# Side-chain replacements in a nanobody modelled against a DUF7718 protein

The starting design is a 121-residue nanobody (VHH), modelled against a DUF7718 domain-containing protein from Natrialbaceae. The structures and binding effects described here are all computed, and only experiments could confirm them.

Target sequence, possibly one domain of the protein: MKRSFELSEYAGRPYHLVIRGEPDLTDPDEFAVTVYYNDPERGSSIPVARIDTDHGQSHLDKLFLEDAPKEWMDIDLWDAVDYLIDHHPEYARKHRDLTER

Starting nanobody: QVQLQESGGGLVQAGGSLRLSCAASGRDFIIYLEGWYRQAPGKERELVATISRGGGTNYADSVRGRFTIARDNAKNTVYLQMNSLNPEDTAVYYCNALILDRETRDFNQYWGQGTQVTVSS

Co-folded model of the target and the binder:
């Protein structure tokens, strides 16, 4: 199951949260939570950060950074949602600073 | 079922202030993000301000420095203090929240009914 929500706007970029859980969002076996914005020039979604269960353990990918290592976490879906909502303004600012120089 | 109720809208002179309130009610729920959107006639809805569960705030550029969002956790109520109002702030203001209803195990975006703010010149 996959659900998408508007989060905020930073410097003209509307940021969104998308959540996915298998088999569903009620106590999922596997999940992904992604913060992204849509790039109208590229016609595509640009992920900024993600927490997911790929590779057998929950981890954070700071996709706004070049070559950032995975940050391993012991975190469930709803804690991941809380974490990314709370931290996304920082990630959005840093991403803008790195790409808009 | 979780419900959001706005109040505090009205008519005000340019340069004036208003304080909007959004009260959340329900049995067993967790709010992850709360905020205010607005929609003026003939325009698309726009985000005004948000406050996260951790207390972090974010503002649209058009209102930064003039509006302040704050939360009273004891009352499950979020406030939007709007200062230095101008006619361009005229809109219907909607409370919005991302809520996990733990009773139904539903995670969704909830909306209030909207409250009119009119700023006369």

Residues are numbered sequentially along each chain rather than by an antibody scheme.

The nanobody spans strand and helix surfaces of the target. Its CDR1 residues Y32 and L33 lie against target W78, V81, D82, I85 and L7, while CDR2 makes polar contacts with target D82, D86 and E9. CDR3 reaches target R3, F5, I19, T26 and W78. From the framework, Y37 and R45 meet target E6, and L47 rests on target S8. Each mutant is built on and compared with the baseline, the best design up to that point.

1. L100I changes a CDR3 leucine that rests on target W78. Predicted affinity falls sharply. I100 still touches W78, although nanobody Y37 loses its packing on target E6. The contacts do little to explain so large an effect; possibly isoleucine, which branches closer to the backbone, suits this loop poorly.

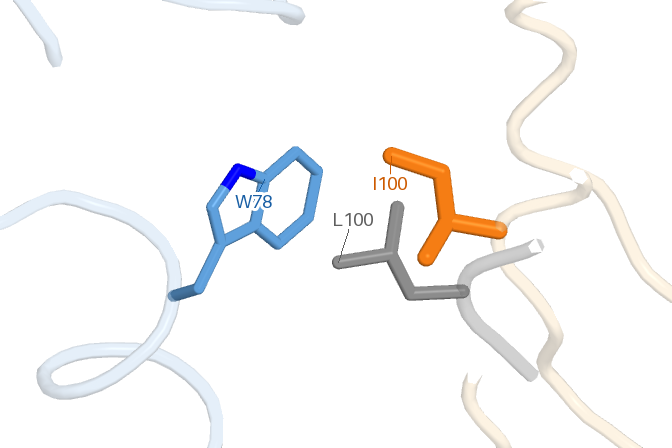
L100I beside target W78, with the old side chain gray, the new one orange and the target blue. Only one of the repeated predictions is pictured each time, with dashes for its possible hydrogen bonds; some don't hold up in repeat predictions, and the text doesn't count them.

2. R53K+L98P alters a CDR2 arginine that packs and forms a salt bridge with target D82, and a CDR3 leucine lying on target F5. The mutant ranks worse. K53 keeps the salt bridge without the packing, and P98 still meets F5. Nanobody R105 gains a backbone hydrogen bond with target T26, while Y37 leaves target E6. Either reduced packing or proline's constraint on the backbone could be responsible.

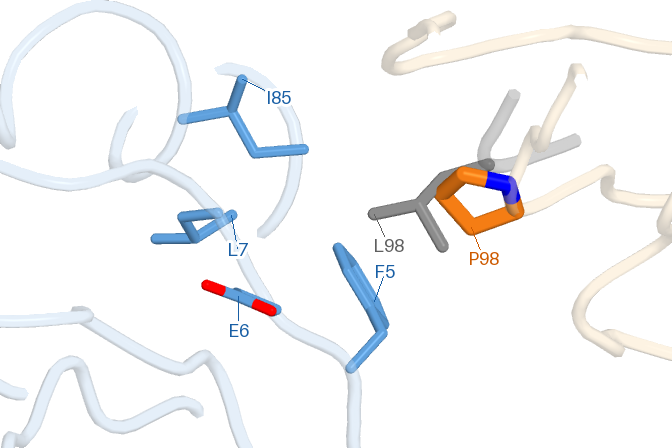
L98P with target F5, E6, L7 and I85.

3. N58G removes a CDR2 side chain at a position that hydrogen-bonds to the backbone of target E9. Predicted binding is essentially unchanged. G58 has no persistent contact with the target, which suggests that the hydrogen bond contributes little, perhaps because water can replace it.

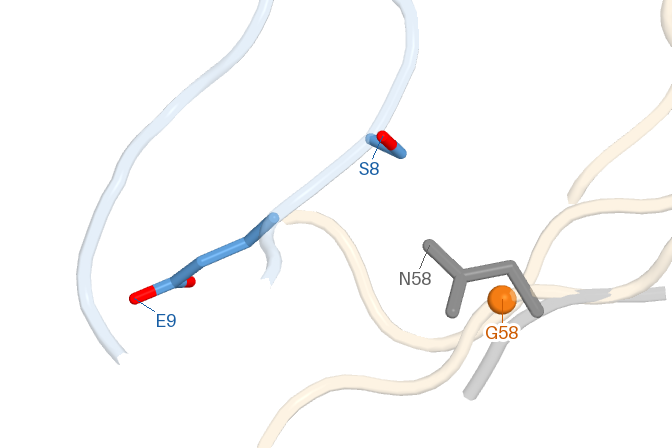
N58G next to target S8 and E9.

4. F107Q replaces the CDR3 phenylalanine that sits against target F5, I19 and W78 and makes a backbone hydrogen bond with target R3. This is predicted to be severely damaging. Q107 retains only the hydrogen bond, and nanobody Y37 loses target E6. A flexible, polar amide is probably a poor substitute for a ring among these hydrophobic side chains.

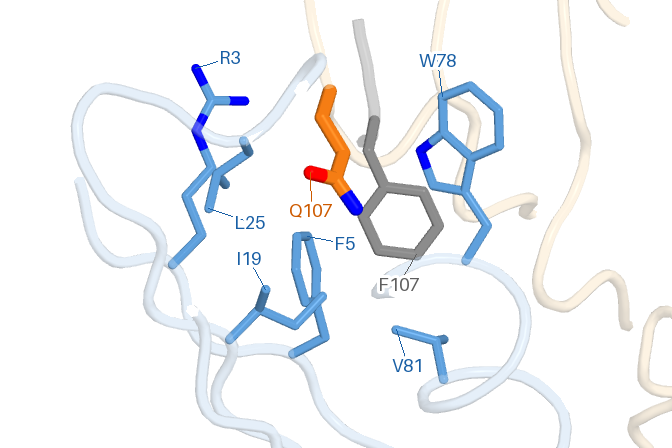
F107Q among target R3, F5, I19, L25, W78 and V81.

5. S52L+R105D changes a CDR2 serine hydrogen-bonded to target D86 and a CDR3 arginine resting on target T26. The pair is predicted to be tolerated, with no clear gain. L52 packs against target D86 and P89, whereas D105 only grazes T26. In CDR1, Y32 trades target W78 for I85, which L33 no longer touches. New packing may offset the lost hydrogen bond, but the two effects cannot be separated.

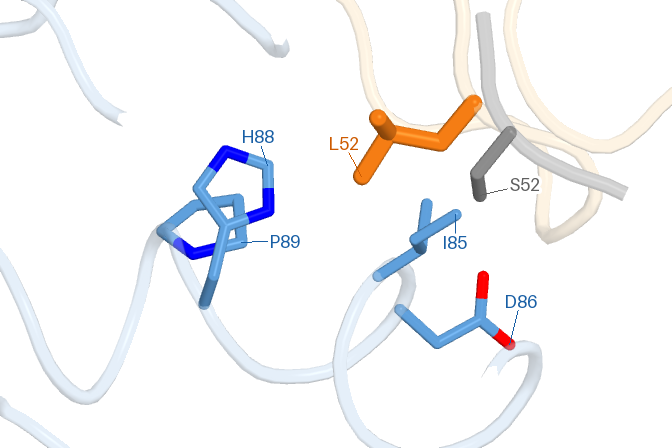
S52L with target I85, D86, H88 and P89.

6. Y32L+F107E replaces two aromatic residues: Y32 lies on target W78, V81 and D82, and F107 contacts target R3, F5, I19 and W78. Predicted binding is greatly reduced. The complex has no reliable modelled arrangement, so new contacts cannot be assigned. A charge in the hydrophobic site at 107 is a plausible cause, consistent with mutant 4, though Y32L may contribute.

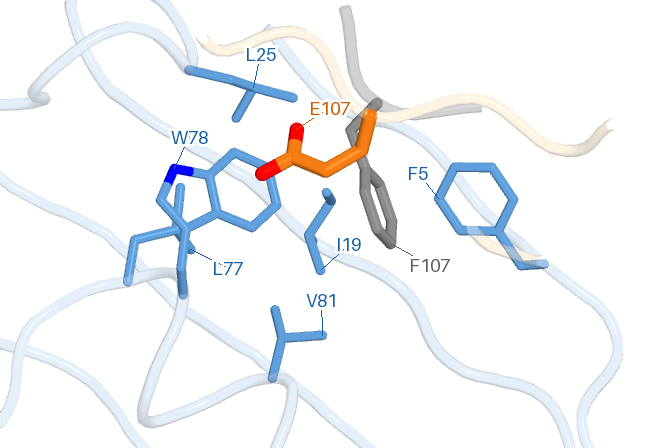
F107E, with the mutant laid onto the earlier design's pose, near target F5, I19, L25, L77, W78 and V81.

7. Y32D+L33F changes CDR1 neighbours, the tyrosine on target W78, V81 and D82 and the leucine on target L7 and I85. The mutant ranks far worse, and its position on the target is uncertain. Aspartate might be repelled by D82, or phenylalanine might crowd the space that leucine fills.

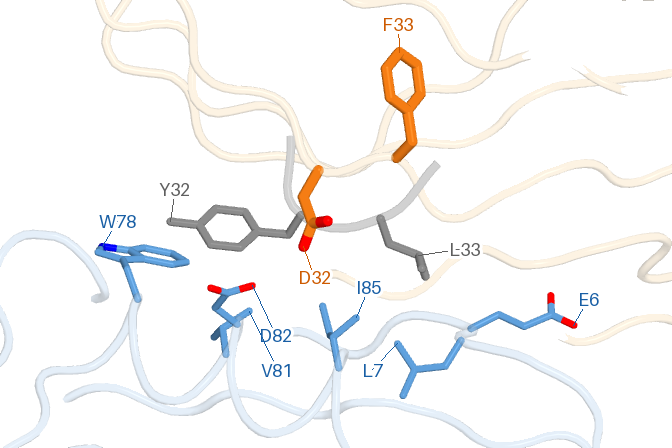
Y32D+L33F, laid onto the earlier design's pose, with target E6, L7, W78, V81, D82 and I85.

8. G56T adds a side chain to a CDR2 glycine that only brushes target D86. Predicted affinity rises, and this mutant becomes the baseline. T56 packs against D86 and hydrogen-bonds to both its side chain and its backbone; nanobody S52 now packs there too. Threonine appears to suit this spot by supplying a hydroxyl and some bulk where glycine offers neither.

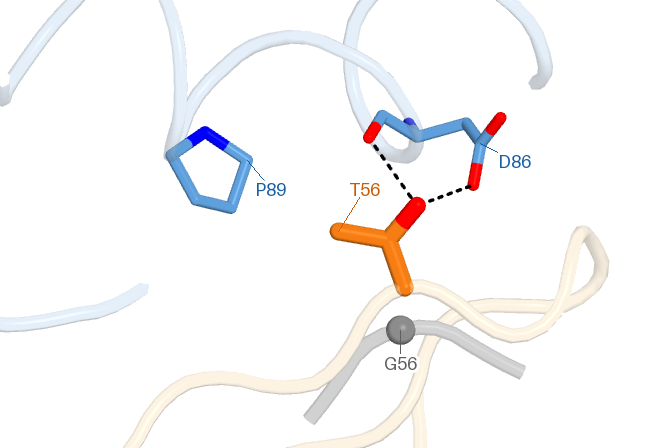
G56T beside target D86 and P89.

9. I30T+F107Y combines a CDR1 position with no stable target contact and the CDR3 phenylalanine, which in this baseline contacts target R3, F5, I19, W78 and V81. The combination is expected to hurt badly. T30 remains out of contact, and Y107 keeps the packing but loses the backbone hydrogen bond to R3. The added hydroxyl may be unwelcome here, although this pair alone cannot establish that.

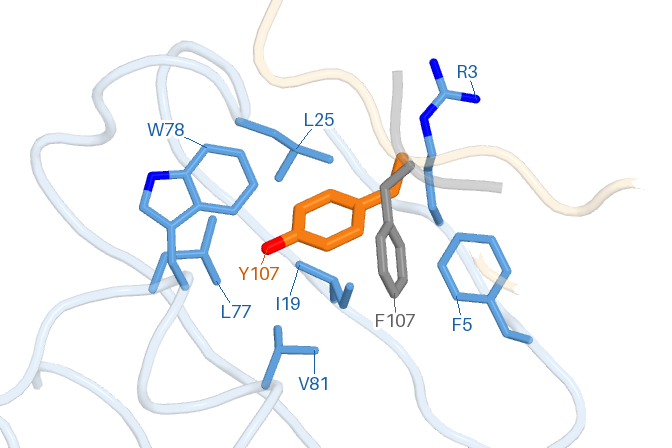
F107Y among target R3, F5, I19, L25, L77, W78 and V81.

10. Y32S shortens the CDR1 residue that now packs on target V81 and D82. Predicted binding is reduced. S32 hydrogen-bonds to D82, but its predecessor's packing is gone, as is that of nanobody R53 on D82. Nanobody N58 and N108 regain hydrogen bonds to the target's E9 backbone and R3, respectively. These polar contacts apparently cannot make up for the surface that the ring covers.

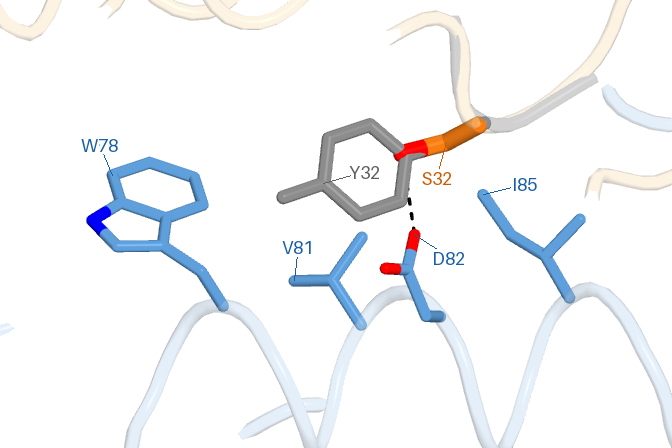
Y32S with target W78, V81, D82 and I85.

11. R53S+F107Q removes the arginine paired with target D82 and the ring lying among target F5, I19, W78 and V81. Predicted affinity drops steeply, and no dependable binding arrangement emerges. F107Q has a large predicted cost by itself in mutant 4 and could account for this, leaving the effect of R53S unknown.

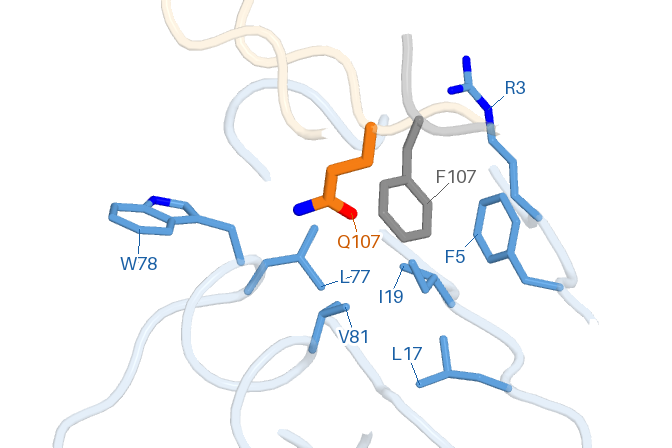
F107Q with target R3, F5, L17, I19, L77, W78 and V81.

12. S52H+D106Y replaces the CDR2 serine that packs and hydrogen-bonds with target D86, and a CDR3 aspartate salt-bridged to target R3. The pair is predicted to be highly damaging. H52 hydrogen-bonds to target D82 and D86 and packs on I85 and D86, but nanobody T56 loses its bond to the D86 backbone. Y106 scarcely reaches R3. The lost salt bridge, disturbance of T56, or both may outweigh histidine's additional contacts.

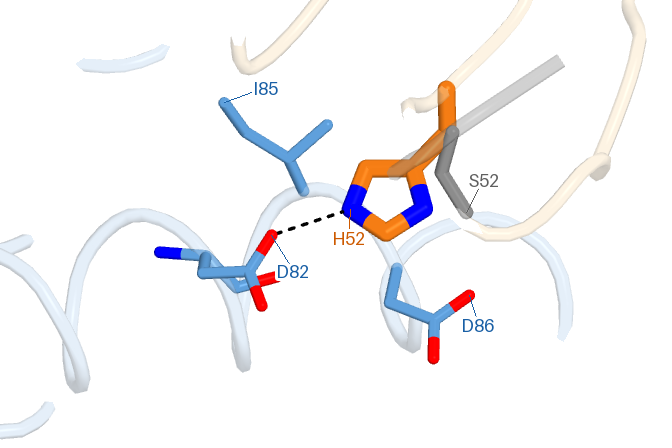
S52H beside target D82, I85 and D86.

13. F107Y, made alone, adds one hydroxyl to the ring that contacts target F5, I19, W78 and V81. The mutant ranks much worse. Y107 exchanges W78 for target L25 and loses the backbone hydrogen bond to target R3, while nanobody Y32 gains one to the W78 backbone. This replacement is thus sufficient to explain mutant 9. The site probably lacks room or a polar partner for the hydroxyl.

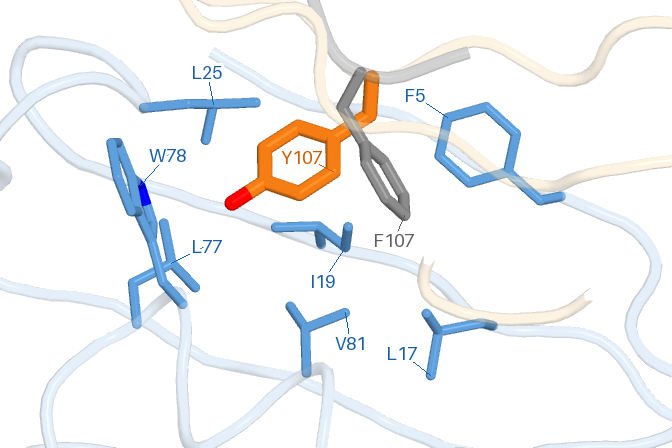
F107Y among target F5, L17, I19, L25, L77, W78 and V81.

14. S52R+L100I changes the serine at target D86 and the leucine on target W78. Predicted binding is sharply reduced, and the model cannot place the nanobody with confidence. Arginine might seem suited to an acidic neighbour, but its effect cannot be read here, since L100I alone carries a heavy predicted penalty in mutant 1.

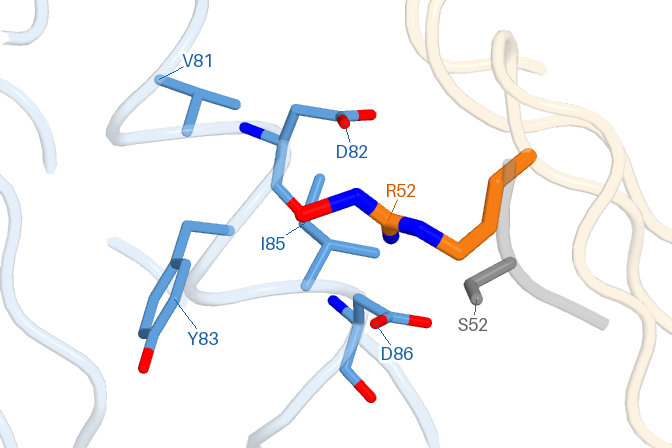
S52R with target V81, D82, Y83, I85 and D86.

15. N58T+Q109S alters the CDR2 asparagine, now resting on target P89, and a CDR3 glutamine that grazes target F5 and E6. The pair is predicted to be advantageous and joins G56T in the baseline. T58 packs on both target S8 and P89, S109 only brushes F5, and nanobody N108 recovers its hydrogen bond to target R3. Threonine may fit more snugly than asparagine, but neither replacement can be credited separately.

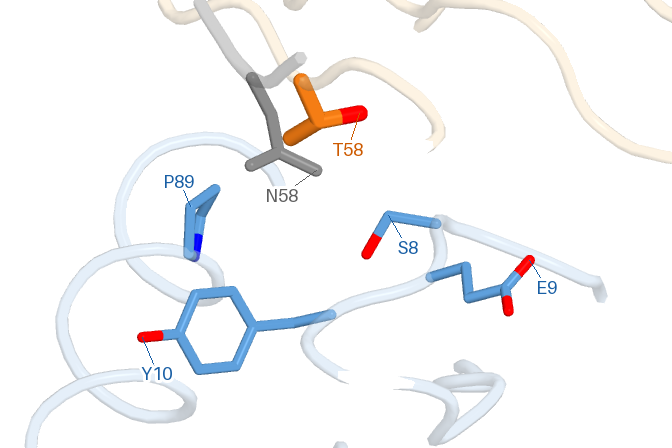
N58T with target S8, E9, Y10 and P89.

16. E34F+E103D changes two glutamates, in CDR1 and CDR3, that have no lasting target contact. Predicted binding is improved, and both replacements are kept. Neither new residue makes steady contact either. Elsewhere, nanobody Y32 gains packing on target I85 and a hydrogen bond to the W78 backbone, and R105 gains packing on W78. F107 loses W78, and both F107 and N108 lose their hydrogen bonds to target R3. Direct contacts do not explain the gain, which may reflect a shift in how the loops sit.

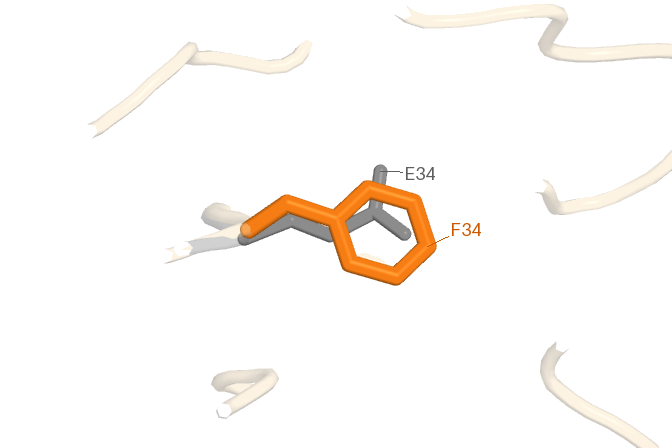
E34F, with no target residue close enough to be drawn.

The best design overall carries E34F+G56T+N58T+E103D+Q109S. It ranks far better than the starting nanobody, and its interface is predicted with confidence.

Final sequence: QVQLQESGGGLVQAGGSLRLSCAASGRDFIIYLFGWYRQAPGKERELVATISRGGTTTYADSVRGRFTIARDNAKNTVYLQMNSLNPEDTAVYYCNALILDRDTRDFNSYWGQGTQVTVSS

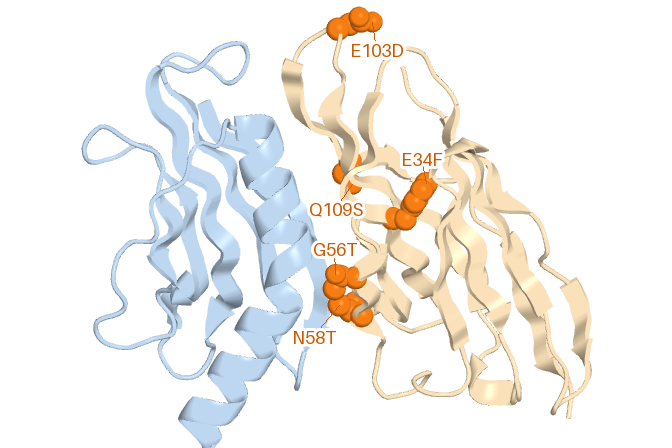
The whole final complex, with the target pale blue, the nanobody pale orange and the side chains that differ from the start as orange spheres.

The predictions favor a binder that fills the target's hydrophobic patch and meets the neighbouring acidic residues with compatible polar groups. Nanobody position 107 appears to need phenylalanine, which finally lies among target F5, I19, L25, L77 and V81. Leucine is preferred to isoleucine at 100, against target W78, and tyrosine to serine at 32, along the target helix. Leucines at 33 and 98 extend the hydrophobic contact, though neither is varied alone.

At target D86, the predictions favor threonine at nanobody position 56, the only gain traced to a single replacement, accompanied by serine at 52. Threonine at 58 lies between target S8 and P89 and is favored together with serine at 109; F34 and D103 are likewise supported only as a pair. The salt bridges from nanobody R53 to target D82 and from D106 to target R3 are reasonable to retain, although their individual value is unresolved. The modelled results argue most clearly against polar groups at 107, even a single hydroxyl, against isoleucine at 100, and against exchanging the ring at 32 for a small polar side chain.